The target is a TRASH domain-containing protein, or possibly one domain of it, from an unclassified Candidatus Omnitrophota. Its site spans loops and helices, with a patch of cysteines among acidic residues and lysines.

Target sequence: MSHEGHGKASQEKSAAIDAGNKICPVTGEEIDEVAKATYEYEGKIYNFCCAGCIDEFKKEPQKYIDKVIQELESAKDAT

Starting antibody Fv: VH: EVQLLESGPGLVKPSQTLSLTCTVSGGSISSKSYFWSWIRQHPGKGLEWIGYIFHGDSTNYNPSLKSRVAMSVDTSKNQFSLTLSSVTAADTAVYYCARNRPKKSAFDIWGQGTLVTVSS VL: DIQMTQSPSSLSASVGDRVTIACRASQSVEKFLNWYQQKPGKAPKLLIYAASNLESGVPSRFSGSGSGTDFTLTISSVRPEDFATYFCQQNQEFPPTFGQGTKVDIK

Here is the predicted structure of the unmutated complex.
């Protein structure tokens, strides 16, 4: 079962960790994989519904990071 | 049905300030679901994005115009506005307001456009 | 800024022809590439977003393809109402930028 080509460690460029959010912190809407955009900030990769939302994130990163944290905490409590 | 309509003077003298208003009907300019933009089209040239306003108070402007542009909102009238200072003949264009839908990453609704001519 | 270059600048086609318009970005825009149609005296109208997604109400003869730097708009069988100018636009990187346009004329 061990083989190259599907390993998550095939790239050594970034140690950034996906924040795992499914809701765009800027619009409050679920992220569609068709138009999903990502942005790396302080070692984490944040997910957005569009590139324009990244522009808003860059203005006040902590504001939107707090929203991502709130989403993830709510998801833990849902089940 | 959401509709956008530009209004303002069609003729502006050089060095003056160009002022335009976009009236939105059928939707709210305060929605977090949309960005509200101004885009202009020069005669014989392509389209140039000017800037957006988001959620009534957050703005971003094209760096090429940033020193001369301001945008604002009047939520009671459901309108957003553009000012462009120190105009020259190079600012002659058709000016459009447009709605950007973040989930599409695209301008999905446009106003009809208004021609602004900068001339002595 | 990301420069968007369309080719050709203009073309002539007969009703029923297959029309292809190219758009090239100066650096990768991934799939954040849109296409608009503009008729004389009218505002642009969104046709395709995210490279290949058809906007609601747009006829299925329109299609888009590509990713990265090279993109194509195709009209499989051009209709009289399709004679217009077409623009590509990227939304990957601030500021959003447009191609210079491709005019599609009859004959």
């Amino acid at each position: 079962m061990s083989h190259e080509g599907h390993g998550k460690a095939s790239q050594e460029k970034s140690a950034a960790i996906d924040a795992g959010n499914k809701i765009c912190p800027v619009t409050g809407e679920e992220i569609d994989e068709v138009a999903k955009a990502t942005y790396e900030y302080e070692g984490k990769i944040y997910n957005f519904c569009c590139a324009g939302c990244i522009d808003e994130f860059k203005k006040e990163p902590q504001k939107y990071i707090d929203k991502v944290i709130q989403e993830l905490e709510s998801a833990k409590d849902a089940t | 049905e959401v509709q956008l309509l530009e209004s303002g003077p069609g003729l502006v003298k050089p060095s003056q300030t160009l002022s335009l208003t976009c009236t939105v009907s059928g939707g709210s300019i305060s929605s977090k679901s949309y960005f509200w933009s101004w885009i202009r089209q020069h005669p014989g040239k392509g389209l140039e994005w000017i800037g957006y306003i988001f959620h009534g108070d957050s703005t971003n402007y094209n760096p090429s115009l940033k020193s001369r542009v301001a945008m604002s909102v009047d939520t009671s009238k459901n309108q957003f506005s553009l000012t462009l200072s120190s105009v020259t003949a190079a600012d002659t264009a058709v000016y459009y307001c447009a709605r950007n839908r973040p989930k599409k990453s695209a301008f999905d609704i446009w106003g009809q456009g208004t021609l602004v001519t900068v001339s002595s | 800024d990301i420069q968007m270059t369309q080719s050709p600048s203009s073309l002539s086609a007969s009703v029923g022809d297959r029309v292809t318009i190219a758009c090239r970005a100066s650096q990768s825009v991934e799939k954040f590439l849109n296409w608009y149609q503009q008729k004389p005296g009218k505002a642009p109208k969104l046709l395709i977003y995210a490279a290949s997604n058809l906007e609601s109400g747009v006829p299925s003869r329109f299609s888009g393809s590509g990713s990265g730097t090279d993109f194509t708009l195709t009209i499989s069988s051009v209709r009289p109402e399709d004679f217009a100018t077409y623009f590509c636009q990227q939304n990957q990187e601030f500021p959003p930028t447009f191609g210079q346009g491709t005019k599609v004329d009859i004959k």

Binder residues are marked HC (heavy chain) or LC (light chain), numbered sequentially along each chain. All structures and changes in binding here are computed, not measured. Each step mutates the baseline, the best design so far.

Step 1. What does S to K at HC position 58, in CDR-H2, do?

Prediction: It is severely damaging. Serine hydrogen-bonds to target E56 and K59, whereas the mutant has no reliable docking arrangement. Lysine may be too long here, and its charge could repel target K59.

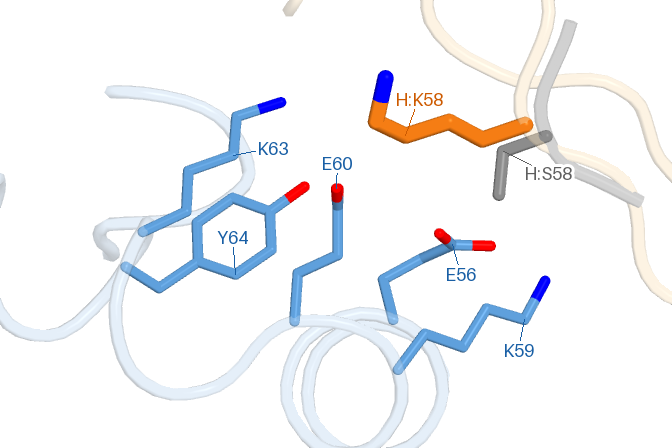
HC S to K at position 58 near target E56 and K59, with the old side chain gray, the new one orange and the target's residues blue. Here and below, any dashes link polar atoms that lie close in one sampled model; the discussion ignores those that don't recur across predictions.

Step 2. How does N to F at LC position 53, in CDR-L2, fare?

Prediction: It is tolerated. Asparagine only grazes target V34 and phenylalanine rests against it, but the added nonpolar contact does not displace the baseline.

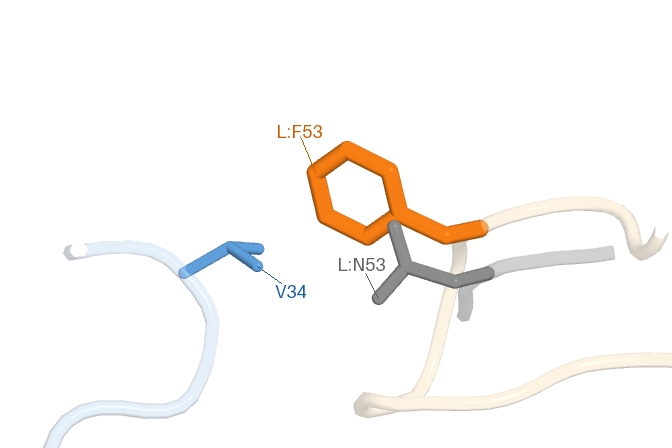
LC N to F at position 53 beside target V34.

Step 3. What follows from Y to H at HC position 52, in CDR-H2?

Prediction: Binding changes little. Tyrosine lies against target E56 and hydrogen-bonds to it, while histidine makes no lasting contact. Those interactions appear dispensable.

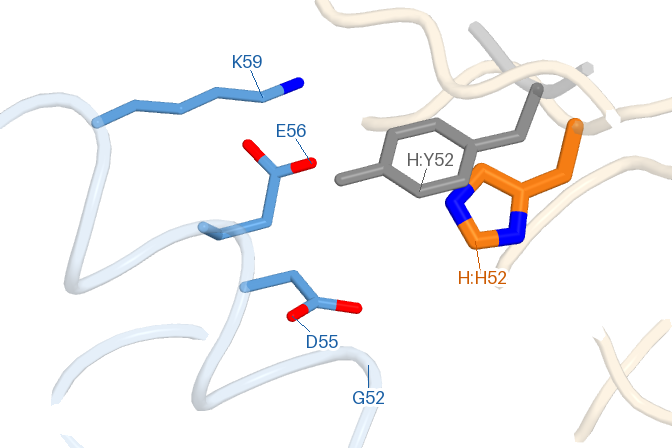
HC Y to H at position 52 near target D55 and E56.

Step 4. Consider three HC mutations in CDR-H2: Y to E at position 52, F to E at 54 and T to K at 59. What happens?

Prediction: A large loss, with no dependable placement on the target. Two rings that met target E56, one also touching V26, become acids that could repel E56. HC T59 had a backbone hydrogen bond with target K59. Individual effects cannot be separated.

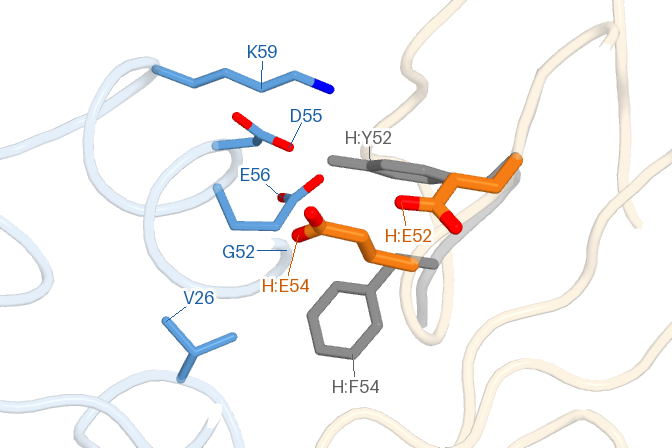
HC Y to E at position 52 and F to E at 54, overlaid on the earlier pose near target V26 and E56.

Step 5. What about P to F at HC position 102, in CDR-H3?

Prediction: The design is far less likely to bind, by the model. Proline nestles against target T27 and C50; the mutant finds no convincing fit. Proline's compactness or its restraint of the loop probably matters.

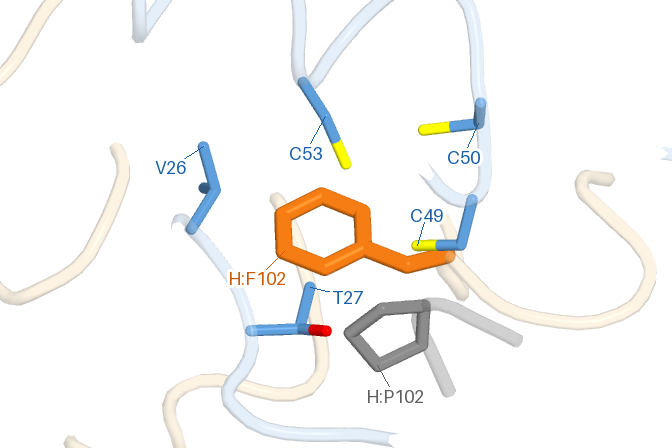
HC P to F at position 102 near target T27 and C50.

Step 6. How does S to I at HC position 105, also in CDR-H3, affect binding?

Prediction: It is strongly unfavorable. Serine merely brushes target C50 and A51, yet isoleucine leaves the docking uncertain. A bulky, branched side chain may lack room.

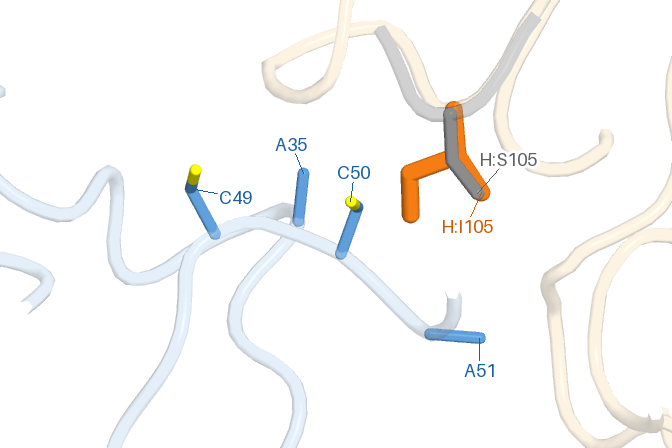
HC S to I at position 105 near target C50 and A51.

Step 7. What does Y to Q at HC position 52 do?

Prediction: It is roughly neutral. Glutamine gives up tyrosine's contacts with target E56, but HC N60 now hydrogen-bonds to that glutamate, perhaps compensating.

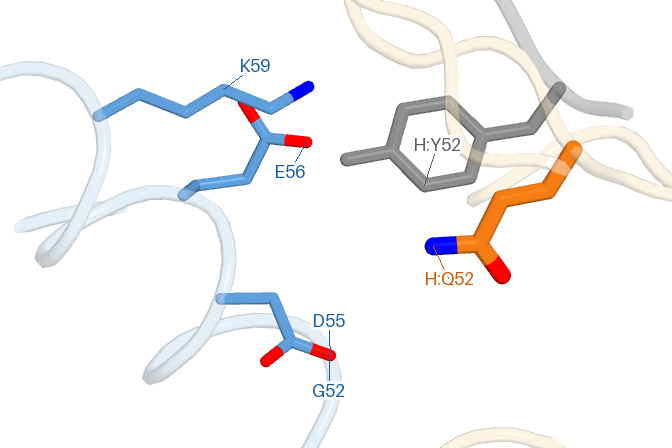
HC Y to Q at position 52 near target E56.

Step 8. And Y to P at HC position 52?

Prediction: This is highly damaging, and no credible complex emerges. Since histidine and glutamine shed the target E56 contacts harmlessly, proline more likely distorts the backbone supporting CDR-H2.

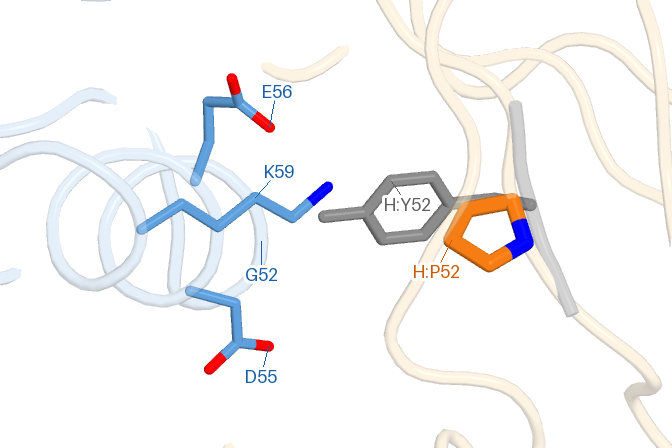
HC Y to P at position 52 near target G52 and E56.

Step 9. What comes of Q to I at LC position 92, in CDR-L3?

Prediction: A gain, and a new baseline. Glutamine skimmed target A51, whereas isoleucine offers a nonpolar surface to target H6. Elsewhere, HC N60 hydrogen-bonds to target D55, HC P102 meets target C49 and LC E30 meets target H6, so the benefit may be distributed.

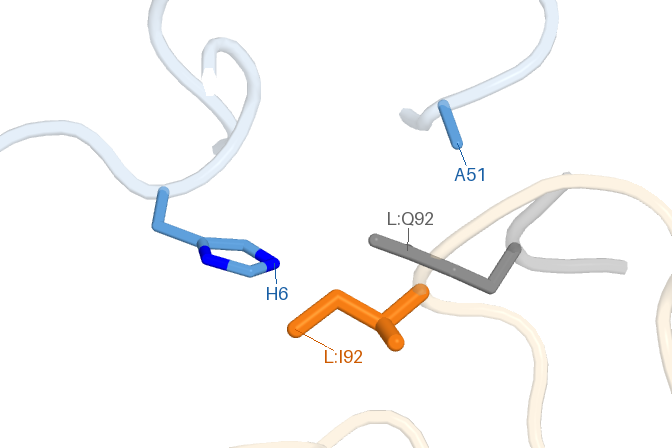
LC Q to I at position 92 with target H6 and A51.

Step 10. How does F to Y at LC position 94, in CDR-L3, fare?

Prediction: It is advantageous and is carried forward. Phenylalanine had only glancing contact with target M1 and D55. Tyrosine settles against target A51 and G52, whose small size plausibly lets a ring approach closely. LC E30 loses target H6.

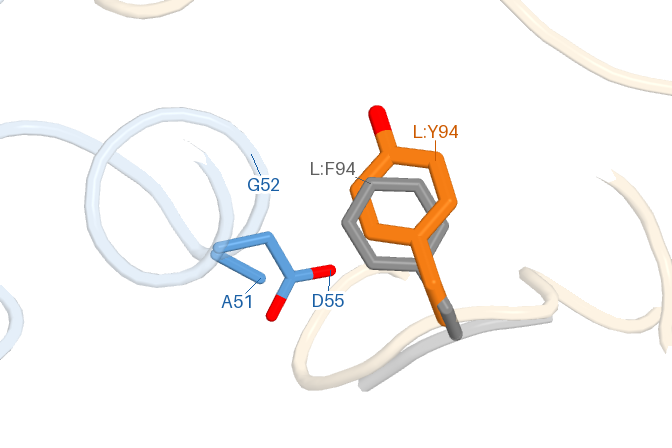
LC F to Y at position 94 with target A51, G52 and D55.

Step 11. What if HC takes Y to L at position 52 and S to D at 105?

Prediction: The pair is unfavorable. Leucine loses the contacts with target E56, while aspartate presses on target C50, which serine hardly reached. HC F35 also leaves target E56, and LC F32 leaves target A37. Burying a charge could be costly, but neither mutation is isolated.

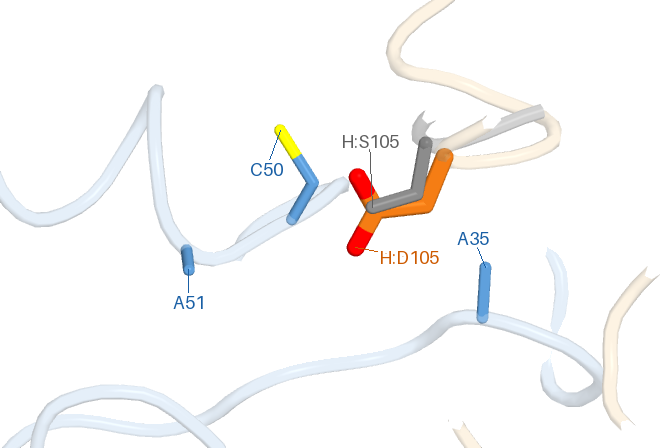
HC S to D at position 105 near target C50 and A51.

Step 12. What results from K to R at HC position 32, in CDR-H1, with N to Y at LC position 53 and I to L at LC position 92?

Prediction: The design is more likely to bind, by the model, and all three are kept. Lysine sat near the like charge of target K67. Arginine remains near target K63 and K67, but hydrogen-bonds to the V26 backbone and lies against T27. LC Y53 newly covers target V34, while LC L92, like isoleucine in the baseline, only grazes target A51. HC K103 gains a salt bridge to target D32 and LC K31 a hydrogen bond to the target E33 backbone, though several ring contacts lapse. No single mutation can take the credit.

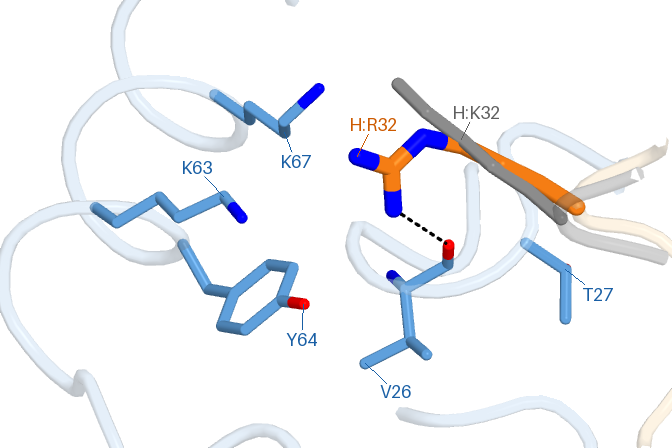
HC K to R at position 32 with target V26, T27, K63 and K67.

Step 13. What do Y to D at HC position 52 and T to E at HC position 59 do together?

Prediction: They are tolerated, leaving the baseline in place. Aspartate drops the contacts with target E56. Glutamate preserves the backbone hydrogen bond with target K59, which need not depend on the side chain. New hydrogen bonds from HC R32 to target Y64 and HC N60 to target K59 may offset the losses.

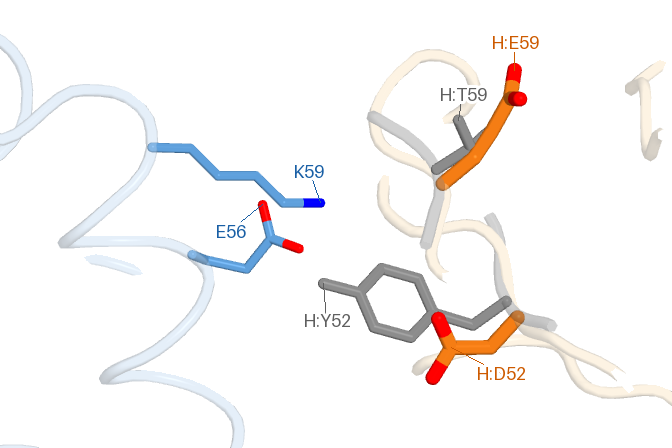
HC Y to D at position 52 and T to E at 59 near target E56 and K59.

Step 14. How do T to P at HC position 59, P to F at HC position 102 and F to Y at LC position 32, in CDR-L1, combine?

Prediction: The loss is large, with no trustworthy pose. The original residues contacted target K59, the T27, C50 and C53 patch, and A35, respectively. HC F102 was already damaging alone and may suffice to explain this, so little is learned about the others.

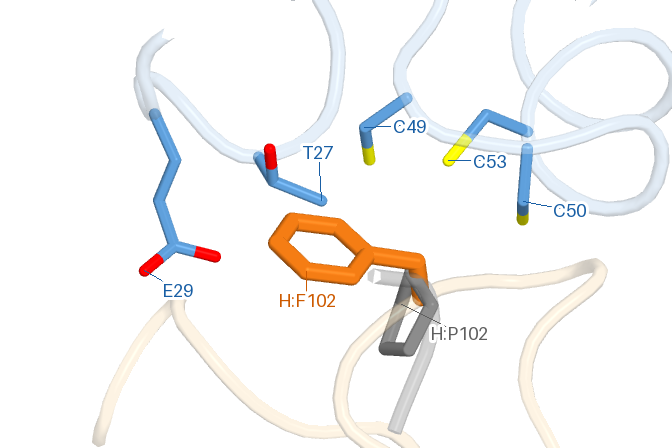
HC P to F at position 102, overlaid on the earlier pose near target T27, C50 and C53.

Step 15. What is the effect of P to R at HC position 102?

Prediction: It is very unfavorable. Arginine retains proline's contacts with target T27, C50 and C53, but the neighboring salt bridges, HC R101 to target E29 and HC K103 to target D32, disappear. Proline probably holds the loop so that those charges line up.

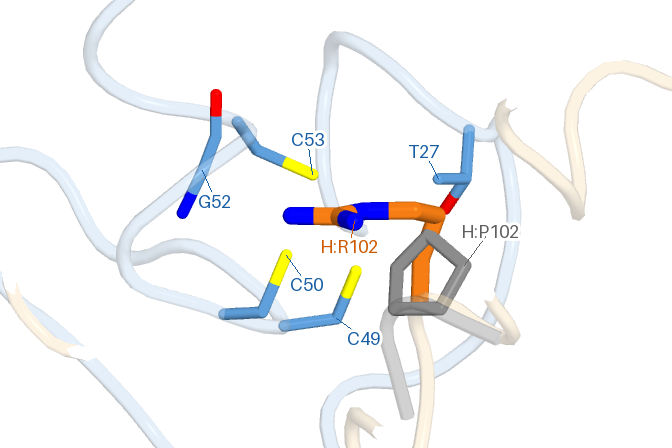
HC P to R at position 102 with target T27, C50 and C53.

Step 16. What happens with R to N at HC position 101, in CDR-H3?

Prediction: It is damaging. The shorter, neutral asparagine cannot replace arginine's salt bridge to target E29. HC K103 pairs with that glutamate instead but abandons target D32, suggesting that each acid needs its own partner.

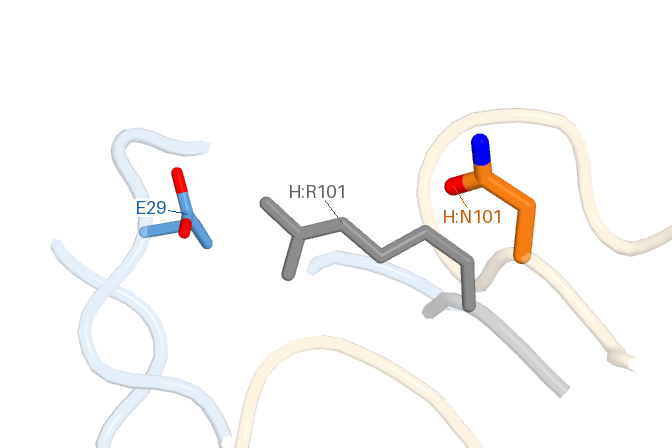
HC R to N at position 101 beside target E29.

Step 17. What of three HC mutations, Y to S at position 52, S to T at 58 and S to T at 105?

Prediction: Binding suffers greatly, and the docking becomes unreliable. HC Y52 and S58 both hydrogen-bonded to target E56, the serine also to K59, while HC S105 brushed target A35 and C50. Threonine's extra methyl may crowd either serine position, but the cause is unresolved.

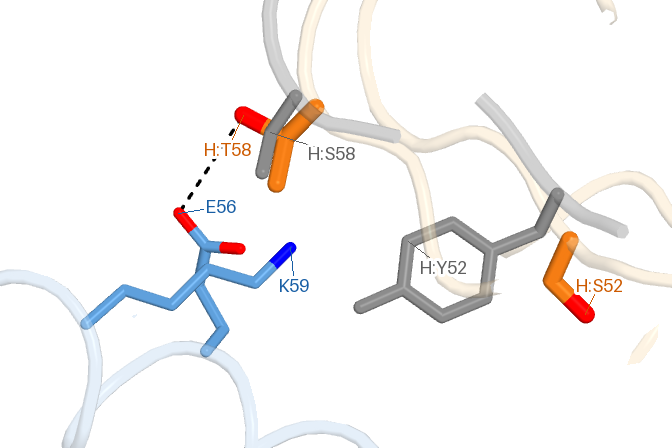
HC S to T at position 58 and Y to S at 52 near target E56 and K59.

Step 18. What follows from N to F at HC position 100, in CDR-H3, with F to Y at LC position 32?

Prediction: The pair is favorable and joins the baseline. Asparagine had no stable contact, whereas HC F100 rests on target C50, which HC P102 relinquishes. LC Y32 keeps phenylalanine's contact with target A35, reaches A51 and, now bearing a hydroxyl, hydrogen-bonds to the backbone of A35 and K36. Either mutation, or both, could be responsible.

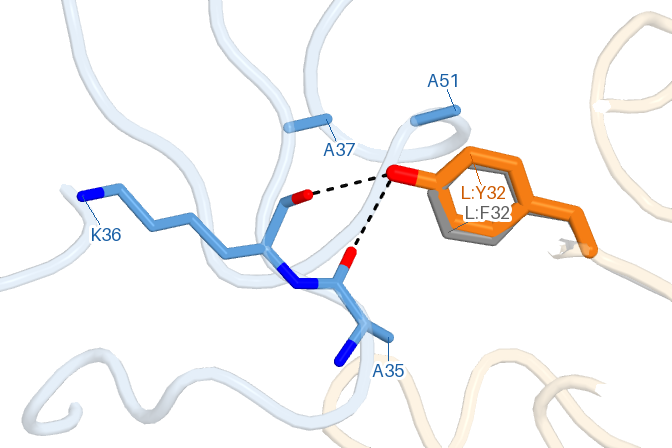
LC F to Y at position 32 with target A35, K36 and A51.

The best design, predicted to bind far better than the start, carries HC R32 and F100 with LC Y32, Y53, L92 and Y94.

Final sequence: VH: EVQLLESGPGLVKPSQTLSLTCTVSGGSISSRSYFWSWIRQHPGKGLEWIGYIFHGDSTNYNPSLKSRVAMSVDTSKNQFSLTLSSVTAADTAVYYCARFRPKKSAFDIWGQGTLVTVSS VL: DIQMTQSPSSLSASVGDRVTIACRASQSVEKYLNWYQQKPGKAPKLLIYAASYLESGVPSRFSGSGSGTDFTLTISSVRPEDFATYFCQQNLEYPPTFGQGTKVDIK

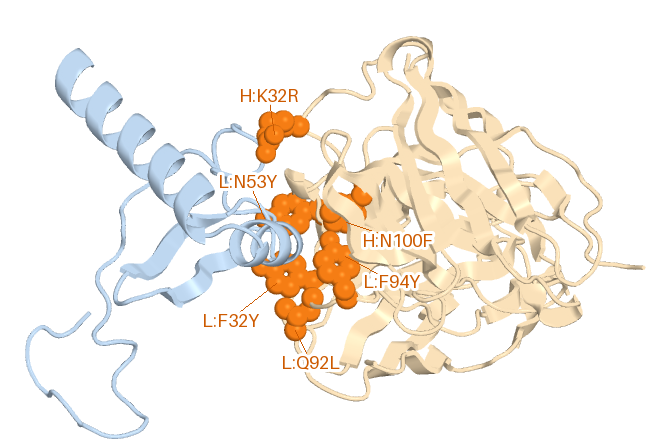
The final complex, with the target pale blue, the binder pale orange and side chains that differ from the start as orange spheres.

The predictions favor a CDR-H3 with proline at HC 102 against target T27 and C53, flanked by positive side chains, HC R101 and K103, for target E29 and D32. They also favor keeping the small HC S58, which hydrogen-bonds to target E56 and K59, and the small HC S105.

Around this core, the model prefers tyrosine at LC 94 over target G52. Supported only in combinations are HC F100 on target C50, LC Y53 on target V34, and backbone hydrogen bonds from HC R32 to target V26 and from LC Y32 to target A35 and K36. Nonpolar residues suit LC 92, although their contacts do not clearly explain why.

HC 52 accepts several polar replacements without a predicted gain. The changes to avoid, by the model, are proline there, lysine at HC 58, large residues at HC 102 or 105, loss of the charge at HC 101, and possibly acids replacing both CDR-H2 rings beside target E56.